Nanobody variants against a bacterial glutaredoxin

Target, bacterial glutaredoxin: MQTVTMYTGPFCPYCAMAKRLLHAAGVGHIDEIRVDASPEAFAEMQQLSGQRSVPQIFIGETHVGGFTDLYRLQQEGGLDGLLNP

Starting nanobody (VHH): EVQLVESGGGLVQPGGSLRLSCAASGFTLSDYWISWVRQAPGKGLEWIGRILISGRTIYNPSLKSLVTISRDNSKNTLYLQMNSLRAEDTATYYCARLKIKRVNGSSGGGGESYWGQGTTVTVSS

This is the structural model for those sequences.
């Protein structure tokens, strides 16, 4: 299974929803990067995703997007193939 | 020009340790996710792990106990420490700046992928 990296922040309901969706899909561990932990973490998210909002979800080297993008990917049936290529 | 050059490979006995180096030029290592990847003879590529811009490391769970990735920003060099080596760890080891792919097709960070030439590790008694 590919690694899952998620940029998150404080008081983030969509971050919690994204974690639940991924856990339900069989993801046992999510590498979580808190963007409030350092300016470098926020800048990293912005550089890699082109976005300023959390969550930002990466499966391997693939940027999925935020919660809405993850949900759409799951509904379209593409999530399992990305997690297990 | 972007370049990655691996070194430190060689012959090592089972149970031994080895540290590989990846010297980068033409870019600053700490501005990108950088990965270690290996290829055993006759096998496909196996991703080992990556170091994030922040310096945090993420590993292939099956290799996590074997390896440690570190970075020396003053030397623009990435390291792979390998311990308790077995014959199955015989491979060519590459460092790579891998393209960040987008599900939506948007362009973003990454651009092109860049690979080093590789350094060969042989684990044999």
């Amino acid at each position: 299974m590919q690694t899952v990296t998620m940029y998150t922040g404080p008081f983030c309901p969509y971050c919690a929803m994204a974690k639940r969706l991924l856990h339900a899909a069989g993801v046992g561990h999510i590498d979580e990067i808190r963007v409030d932990a350092s300016p470098e973490a926020f800048a990293e998210m912005q550089q890699l995703s082109g976005q300023r909002s959390v969550p930002q979800i990466f499966i391997g080297e693939t940027h999925v997007g935020g919660f809405t993008d993850l949900y759409r990917l799951q509904q379209e049936g593409g999530l399992d193939g990305l997690l297990n290529p | 020009e972007v370049q990655l050059v691996e070194s430190g490979g060689g012959l090592v006995q089972p149970g031994g340790s080895l540290r590989l180096s990846c010297a980068a030029s033409g870019f600053t290592l700490s501005d990108y996710w950088i990965s270690w990847v290996r290829q055993a003879p006759g096998k496909g590529l196996e991703w080992i792990g990556r170091i994030l811009i922040s310096g945090r490391t993420i590993y292939n769970p099956s290799l996590k106990s074997l390896v440690t990735i570190s970075r020396d920003n003053s030397k623009n060099t990435l390291y792979l420490q390998m311990n308790s080596l077995r014959a199955e760890d015989t491979a060519t080891y590459y460092c790579a700046r891998l393209k960040i792919k987008r599900v939506n097709g948007s362009s973003g960070g990454g651009g092109e992928s860049y690979w080093g030439q590789g350094t060969t590790v042989t684990v044999s008694s």

The site spanned the target's strands and the helix carrying Glu44, Gln47 and Leu48. The binder's CDR2 reached from target Thr3, Thr5 and Asp31 across to Glu44, while binder Trp33 in CDR1 rested on target Leu48 and Phe58. CDR3 ran alongside target residues 61 to 64, joined to them by hydrogen bonds between the backbones. Residues are numbered sequentially along each chain, without an antibody numbering scheme.

All structures and binding outcomes here were predicted in silico, and none was measured. Each design was made from the incumbent, the best design up to that point, and compared with it.

The first design combined Ile53Leu in CDR2 with Leu98Asn in CDR3, and it underperformed the start in silico by a wide margin. Ile53 had lain against target Glu44 and hydrogen-bonded to it through the backbone, while Leu98 had leaned on target Glu61. The variant could not be placed reliably on the target, so there were no new contacts to inspect, and this design alone could not separate the two mutations.

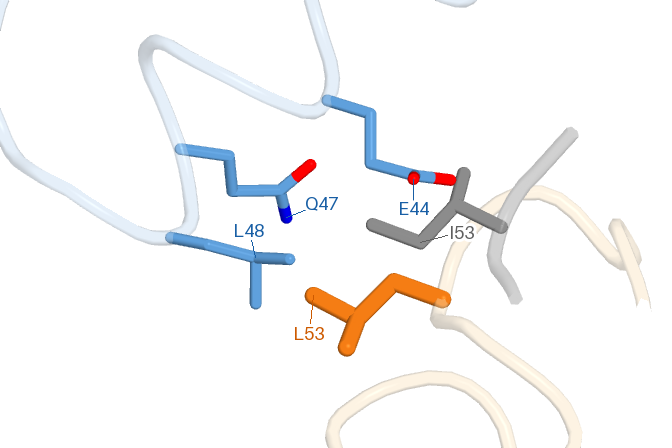
Ile53Leu beside target Glu44, Gln47 and Leu48, with the old side chain in gray, the new one in orange and target residues in blue. Throughout, dashed lines are the polar contacts of just the one model drawn; only those that persist from model to model count as bonds in the text.

Arg56Met and Ile58Lys, made together in CDR2, heavily underperformed in silico. Arg56 had formed a salt bridge with target Asp31 and a hydrogen bond to the backbone of target Glu32, and Ile58 had covered target Thr3, Thr5 and Asp31. No dependable complex was predicted. Methionine cannot keep a salt bridge and lysine puts a charge where a nonpolar group had sat, so either could have contributed.

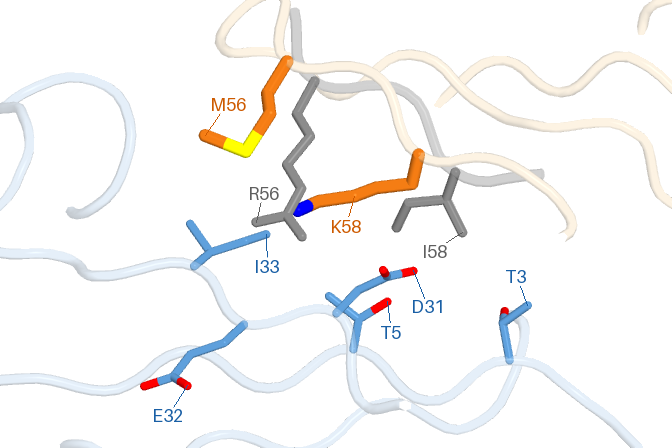
Arg56Met and Ile58Lys with target Thr3, Thr5, Asp31, Glu32 and Ile33.

With Asn104Tyr in CDR3, the design far outperformed the start in silico and became the incumbent. The asparagine had made no lasting contact. Tyrosine reached a target helix, lying against Asp69 and Arg72 and hydrogen-bonding to Glu76 and the backbone of Leu73. Binder Lys101 also gained contact with target Thr62. The large ring probably helped by covering a surface that the shorter side chain had left unused.

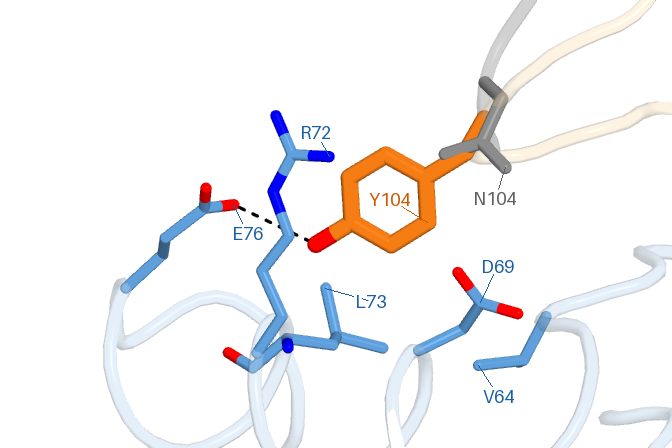
Asn104Tyr with target Asp69, Arg72, Leu73 and Glu76.

Ile58Met in CDR2 underperformed the new incumbent in silico. In that incumbent, isoleucine touched target Asp31, whereas methionine touched both Asp31 and Thr5, so the contacts did not explain the decline. A compact, branched side chain may suit this strand surface better than a flexible one, which has more freedom to lose on settling.

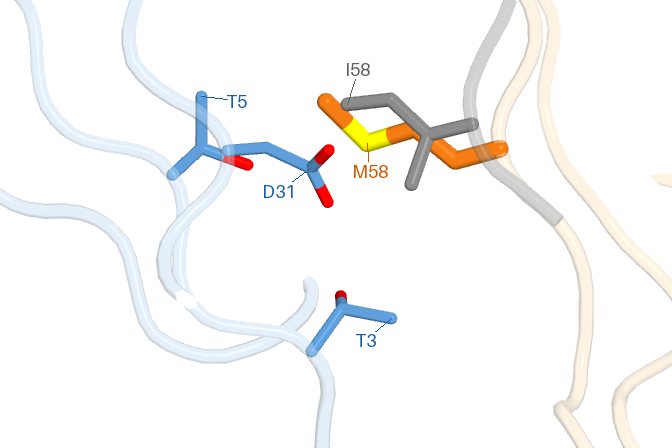
Ile58Met near target Thr3, Thr5 and Asp31.

Pairing Leu52Ser in CDR2 with Tyr104Arg in CDR3 gave a design that greatly underperformed in silico. Serine exchanged leucine's nonpolar contact with target Ile33 for a hydrogen bond to target Glu44. Arginine lost the tyrosine's hydrogen bonds and its contact with target Asp69, and brought a positive charge close to target Arg72. Elsewhere in CDR2, hydrogen bonds were both gained and lost. Charge repulsion and poorer packing were plausible causes, though neither mutation was tested alone.

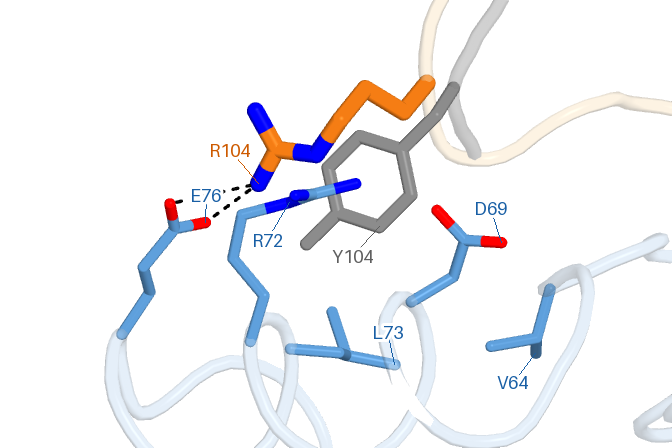
Tyr104Arg with target Asp69, Arg72, Leu73 and Glu76.

Leu98Asn, this time by itself, underperformed the incumbent in silico by a large margin. Asparagine still lay against target Glu61, as leucine had, but binder Arg50 lost its hydrogen bond to target Thr3. That was a small visible change for so large a drop, and burying a polar amide in place of leucine may have added to the cost. This mutation could account for the first design's result, leaving the effect of Ile53Leu unknown.

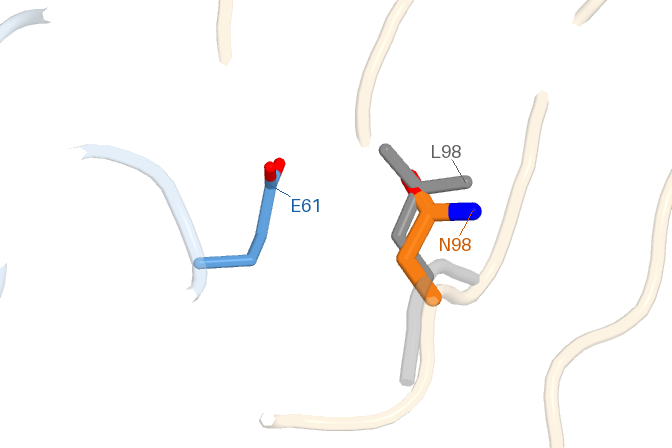
Leu98Asn next to target Glu61.

Tyr104Phe performed about level with the incumbent in silico, and tyrosine was retained. Without the hydroxyl, the hydrogen bonds to target Glu76 and the Leu73 backbone disappeared, but the ring still sat against target Asp69, Arg72 and Leu73. This suggested that aromatic packing supplied most of the benefit at position 104. Hydrogen bonds can add little when they merely replace bonds to water.

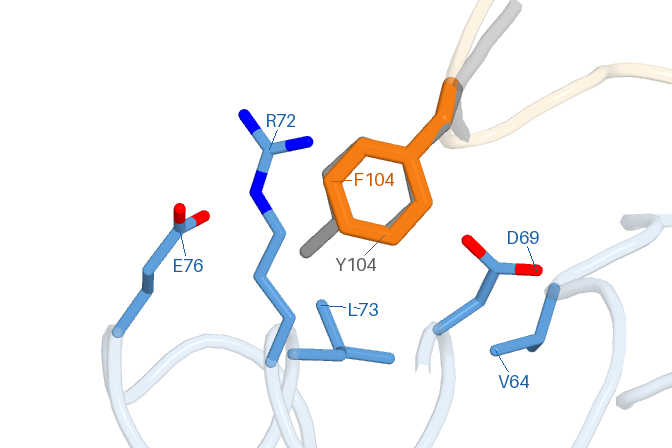
Tyr104Phe with target Asp69, Arg72, Leu73 and Glu76.

Next came Ile100Val in CDR3, which underperformed in silico. Isoleucine had contacted target Glu61, while valine contacted target Phe58 instead. Both residues are branched and nonpolar, but valine is one carbon smaller and probably filled the space between these target residues less completely.

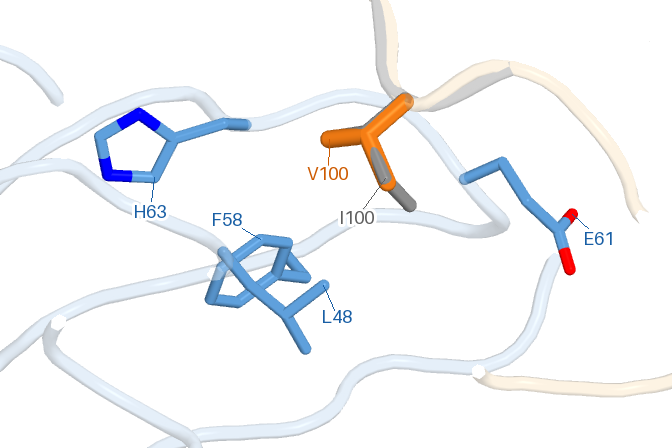
Ile100Val among target Leu48, Phe58, Glu61 and His63.

The design carrying Arg50Ser in CDR2 sharply underperformed in silico. Arginine had made a salt bridge with target Glu61 and a hydrogen bond with target Thr3, and with serine the binder's placement became uncertain. Serine has neither the reach nor the charge to stand in for arginine, so the result pointed to Arg50 as an anchor of the modelled complex.

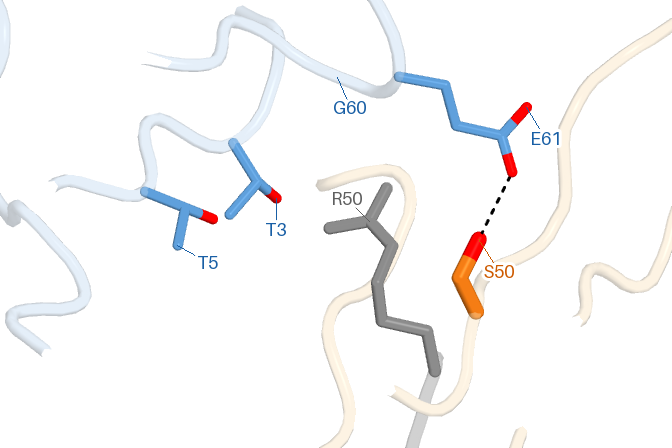
Arg50Ser with target Thr3, Thr5, Gly60 and Glu61.

Val103Lys in CDR3 underperformed the incumbent in silico. Backbone pairing with target His63 survived, but the side chain's contact moved from target Val64 to Leu73, and binder Lys101 no longer touched target Thr62. With valine and leucine as its target neighbours, this position seemed better served by a short hydrophobic residue than by a long, charged one.

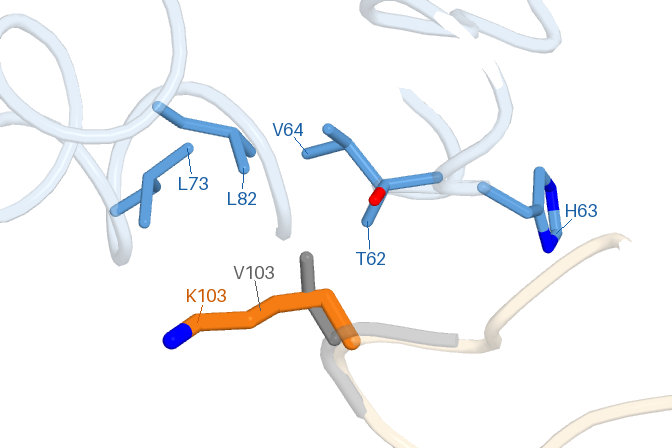
Val103Lys near target Thr62, His63, Val64 and Leu73.

Ser54Thr in CDR2 outperformed the incumbent in silico and was carried forward alongside Asn104Tyr. Threonine kept serine's backbone hydrogen bond to target Glu44 and added contact with Glu40 and Ala41 on the same helix. Its extra methyl group probably improved the fit while leaving the existing bond undisturbed.

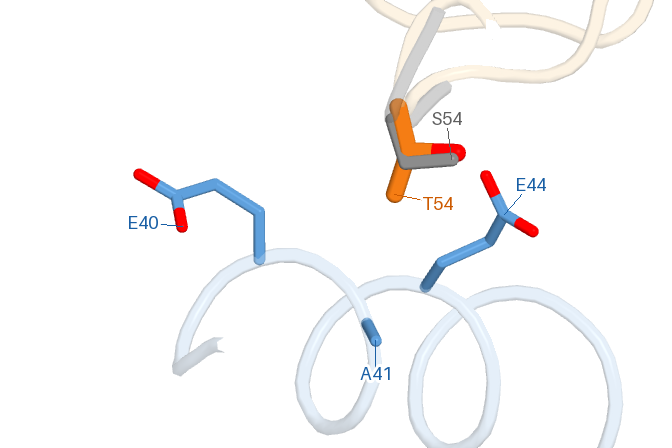
Ser54Thr beside target Glu40, Ala41 and Glu44.

In silico, Lys101Tyr in CDR3 roughly matched this incumbent, and it was not kept. Either residue paired its backbone with those of target Glu61 and His63 and touched Thr62. Binder Ser35 lost a hydrogen bond to target Glu61, and binder Ile100 lost contact with target Phe58, at no evident net cost. Position 101 appeared to work mainly through its backbone.

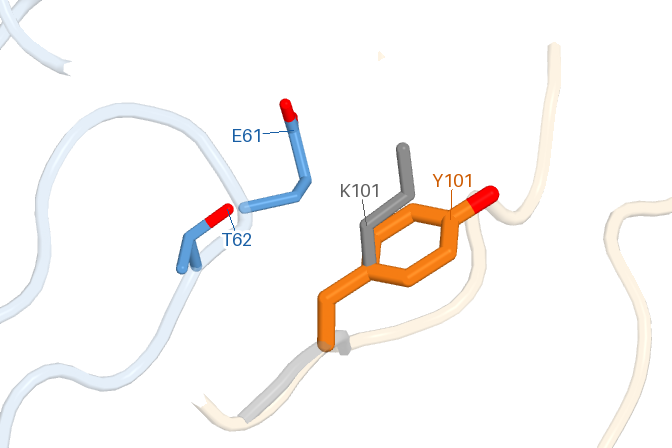
Lys101Tyr with target Glu61 and Thr62.

Asp31His in the binder's CDR1 made little difference in silico, so the incumbent stood. Histidine preserved the backbone hydrogen bond to target Gln47, a bond that needs no particular side chain. Binder Tyr104 lost a contact with target Leu73 that it had in the incumbent, apparently without consequence.

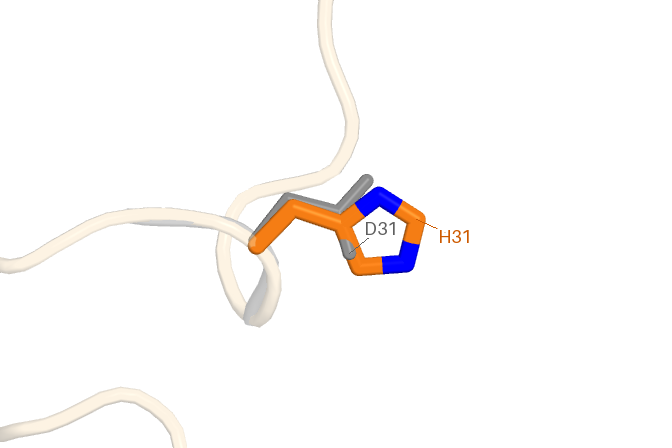
Binder mutation Asp31His, with no target residue near enough to be drawn.

With Tyr104Ser, the design underperformed in silico. Tyrosine had engaged target Asp69, Arg72, Leu73 and Glu76, whereas serine only grazed Arg72. Binder Arg102 also lost interactions with target Ser49 and His63, and binder Arg56 with target Ile33, although binder Ser107 gained a hydrogen bond to the Ser49 backbone. Set beside the phenylalanine result, this supported the view that the ring mattered more than a hydroxyl.

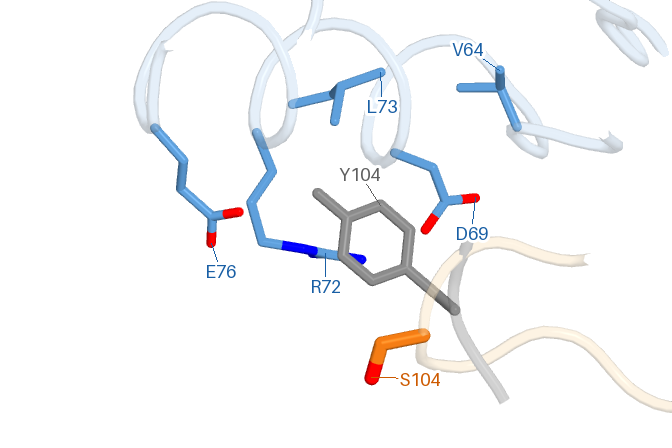
Tyr104Ser with target Asp69, Arg72, Leu73 and Glu76.

Asp31Ala in the binder ran about even with the incumbent in silico and was not adopted. The backbone hydrogen bond to target Gln47 again persisted. Aspartate, histidine and alanine differ in size and charge, so their similar showing suggested that this side chain contributed little to predicted binding.

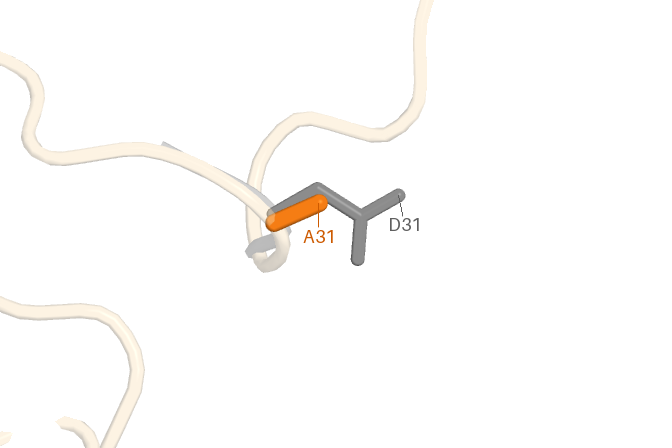
Binder mutation Asp31Ala, with no target residue within drawing distance.

Together, Ile100Trp and Arg102Ala in CDR3 severely underperformed in silico. Ile100 had nestled against target Phe58 and Glu61. Arg102 had touched target Ser49 and hydrogen-bonded to His63 and the backbones of Leu48 and Ser49. The prediction gave no trustworthy arrangement for the variant. Tryptophan may have been too bulky, and alanine could not replace arginine's side-chain bonds, but the share of each was unresolved.

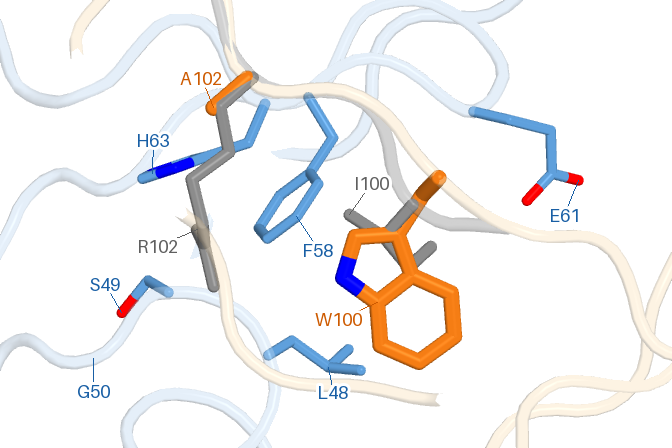
Ile100Trp and Arg102Ala with target Leu48, Ser49, Phe58, Glu61 and His63.

Arg102Tyr with Ser107Gly, both in CDR3, outperformed the incumbent in silico and replaced it. Tyrosine kept a hydrogen bond to the target Leu48 backbone, gave up the Ser49 contacts, and lay against His63 instead of hydrogen-bonding to it. Ser107 had made no stable contact, while glycine brushed target residues 47 to 50. Binder Gly108 gained a backbone-to-backbone hydrogen bond with target Gln47, binder Ile58 gained contact with target Thr5, and binder Tyr104 lost its packing against target Leu73. Ring packing on His63 or a more pliable loop could explain the gain, but neither mutation was isolated.

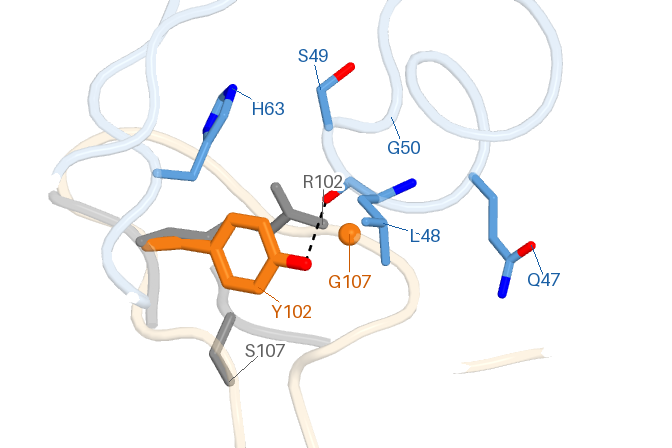
Arg102Tyr and Ser107Gly with target Gln47, Leu48, Ser49, Gly50 and His63.

The best design overall carried Ser54Thr, Arg102Tyr, Asn104Tyr and Ser107Gly. It far outperformed the start in silico, and its interface was predicted with confidence.

Its sequence: EVQLVESGGGLVQPGGSLRLSCAASGFTLSDYWISWVRQAPGKGLEWIGRILITGRTIYNPSLKSLVTISRDNSKNTLYLQMNSLRAEDTATYYCARLKIKYVYGSGGGGGESYWGQGTTVTVSS

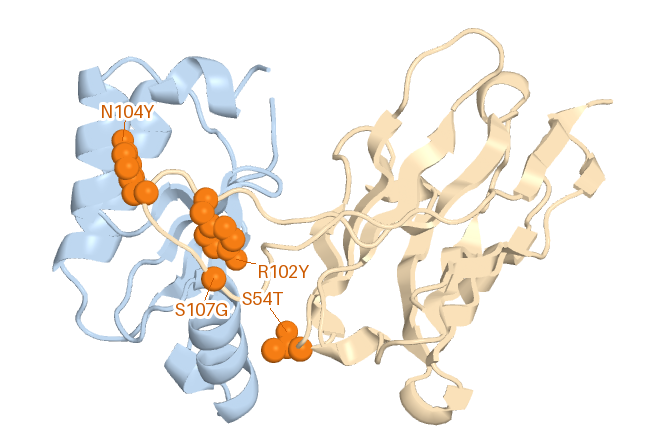
The whole final complex, with the target in pale blue, the binder in pale orange and side chains that differ from the start as orange spheres.

Against this target, the predictions favored an aromatic ring at binder position 104, either tyrosine or phenylalanine, laid on the helix at target Asp69, Arg72 and Leu73. Around target Glu61 and Phe58 they favored a salt bridge from binder Arg50, accompanied by the aliphatic Leu98 and Ile100. Binder positions 101 and 103 held the target's residues 61 and 63 by backbone pairing, with lysine or tyrosine acceptable at 101 and the small, nonpolar valine preferred at 103.

In CDR2, the predictions preferred branched side chains at two positions, threonine at 54 against the target helix and isoleucine at 58 against the strands. Binder Tyr102 and Gly107 were favored as a pair, and binder position 31 tolerated each residue tried. Binder Leu52, Ile53 and Arg56 were changed only in pairs of mutations that underperformed, so keeping them is the cautious choice. The changes to avoid, by these predictions, were removing the arginine at 50, placing a polar or charged residue at 98 or 103, shortening 100, and giving up the ring at 104.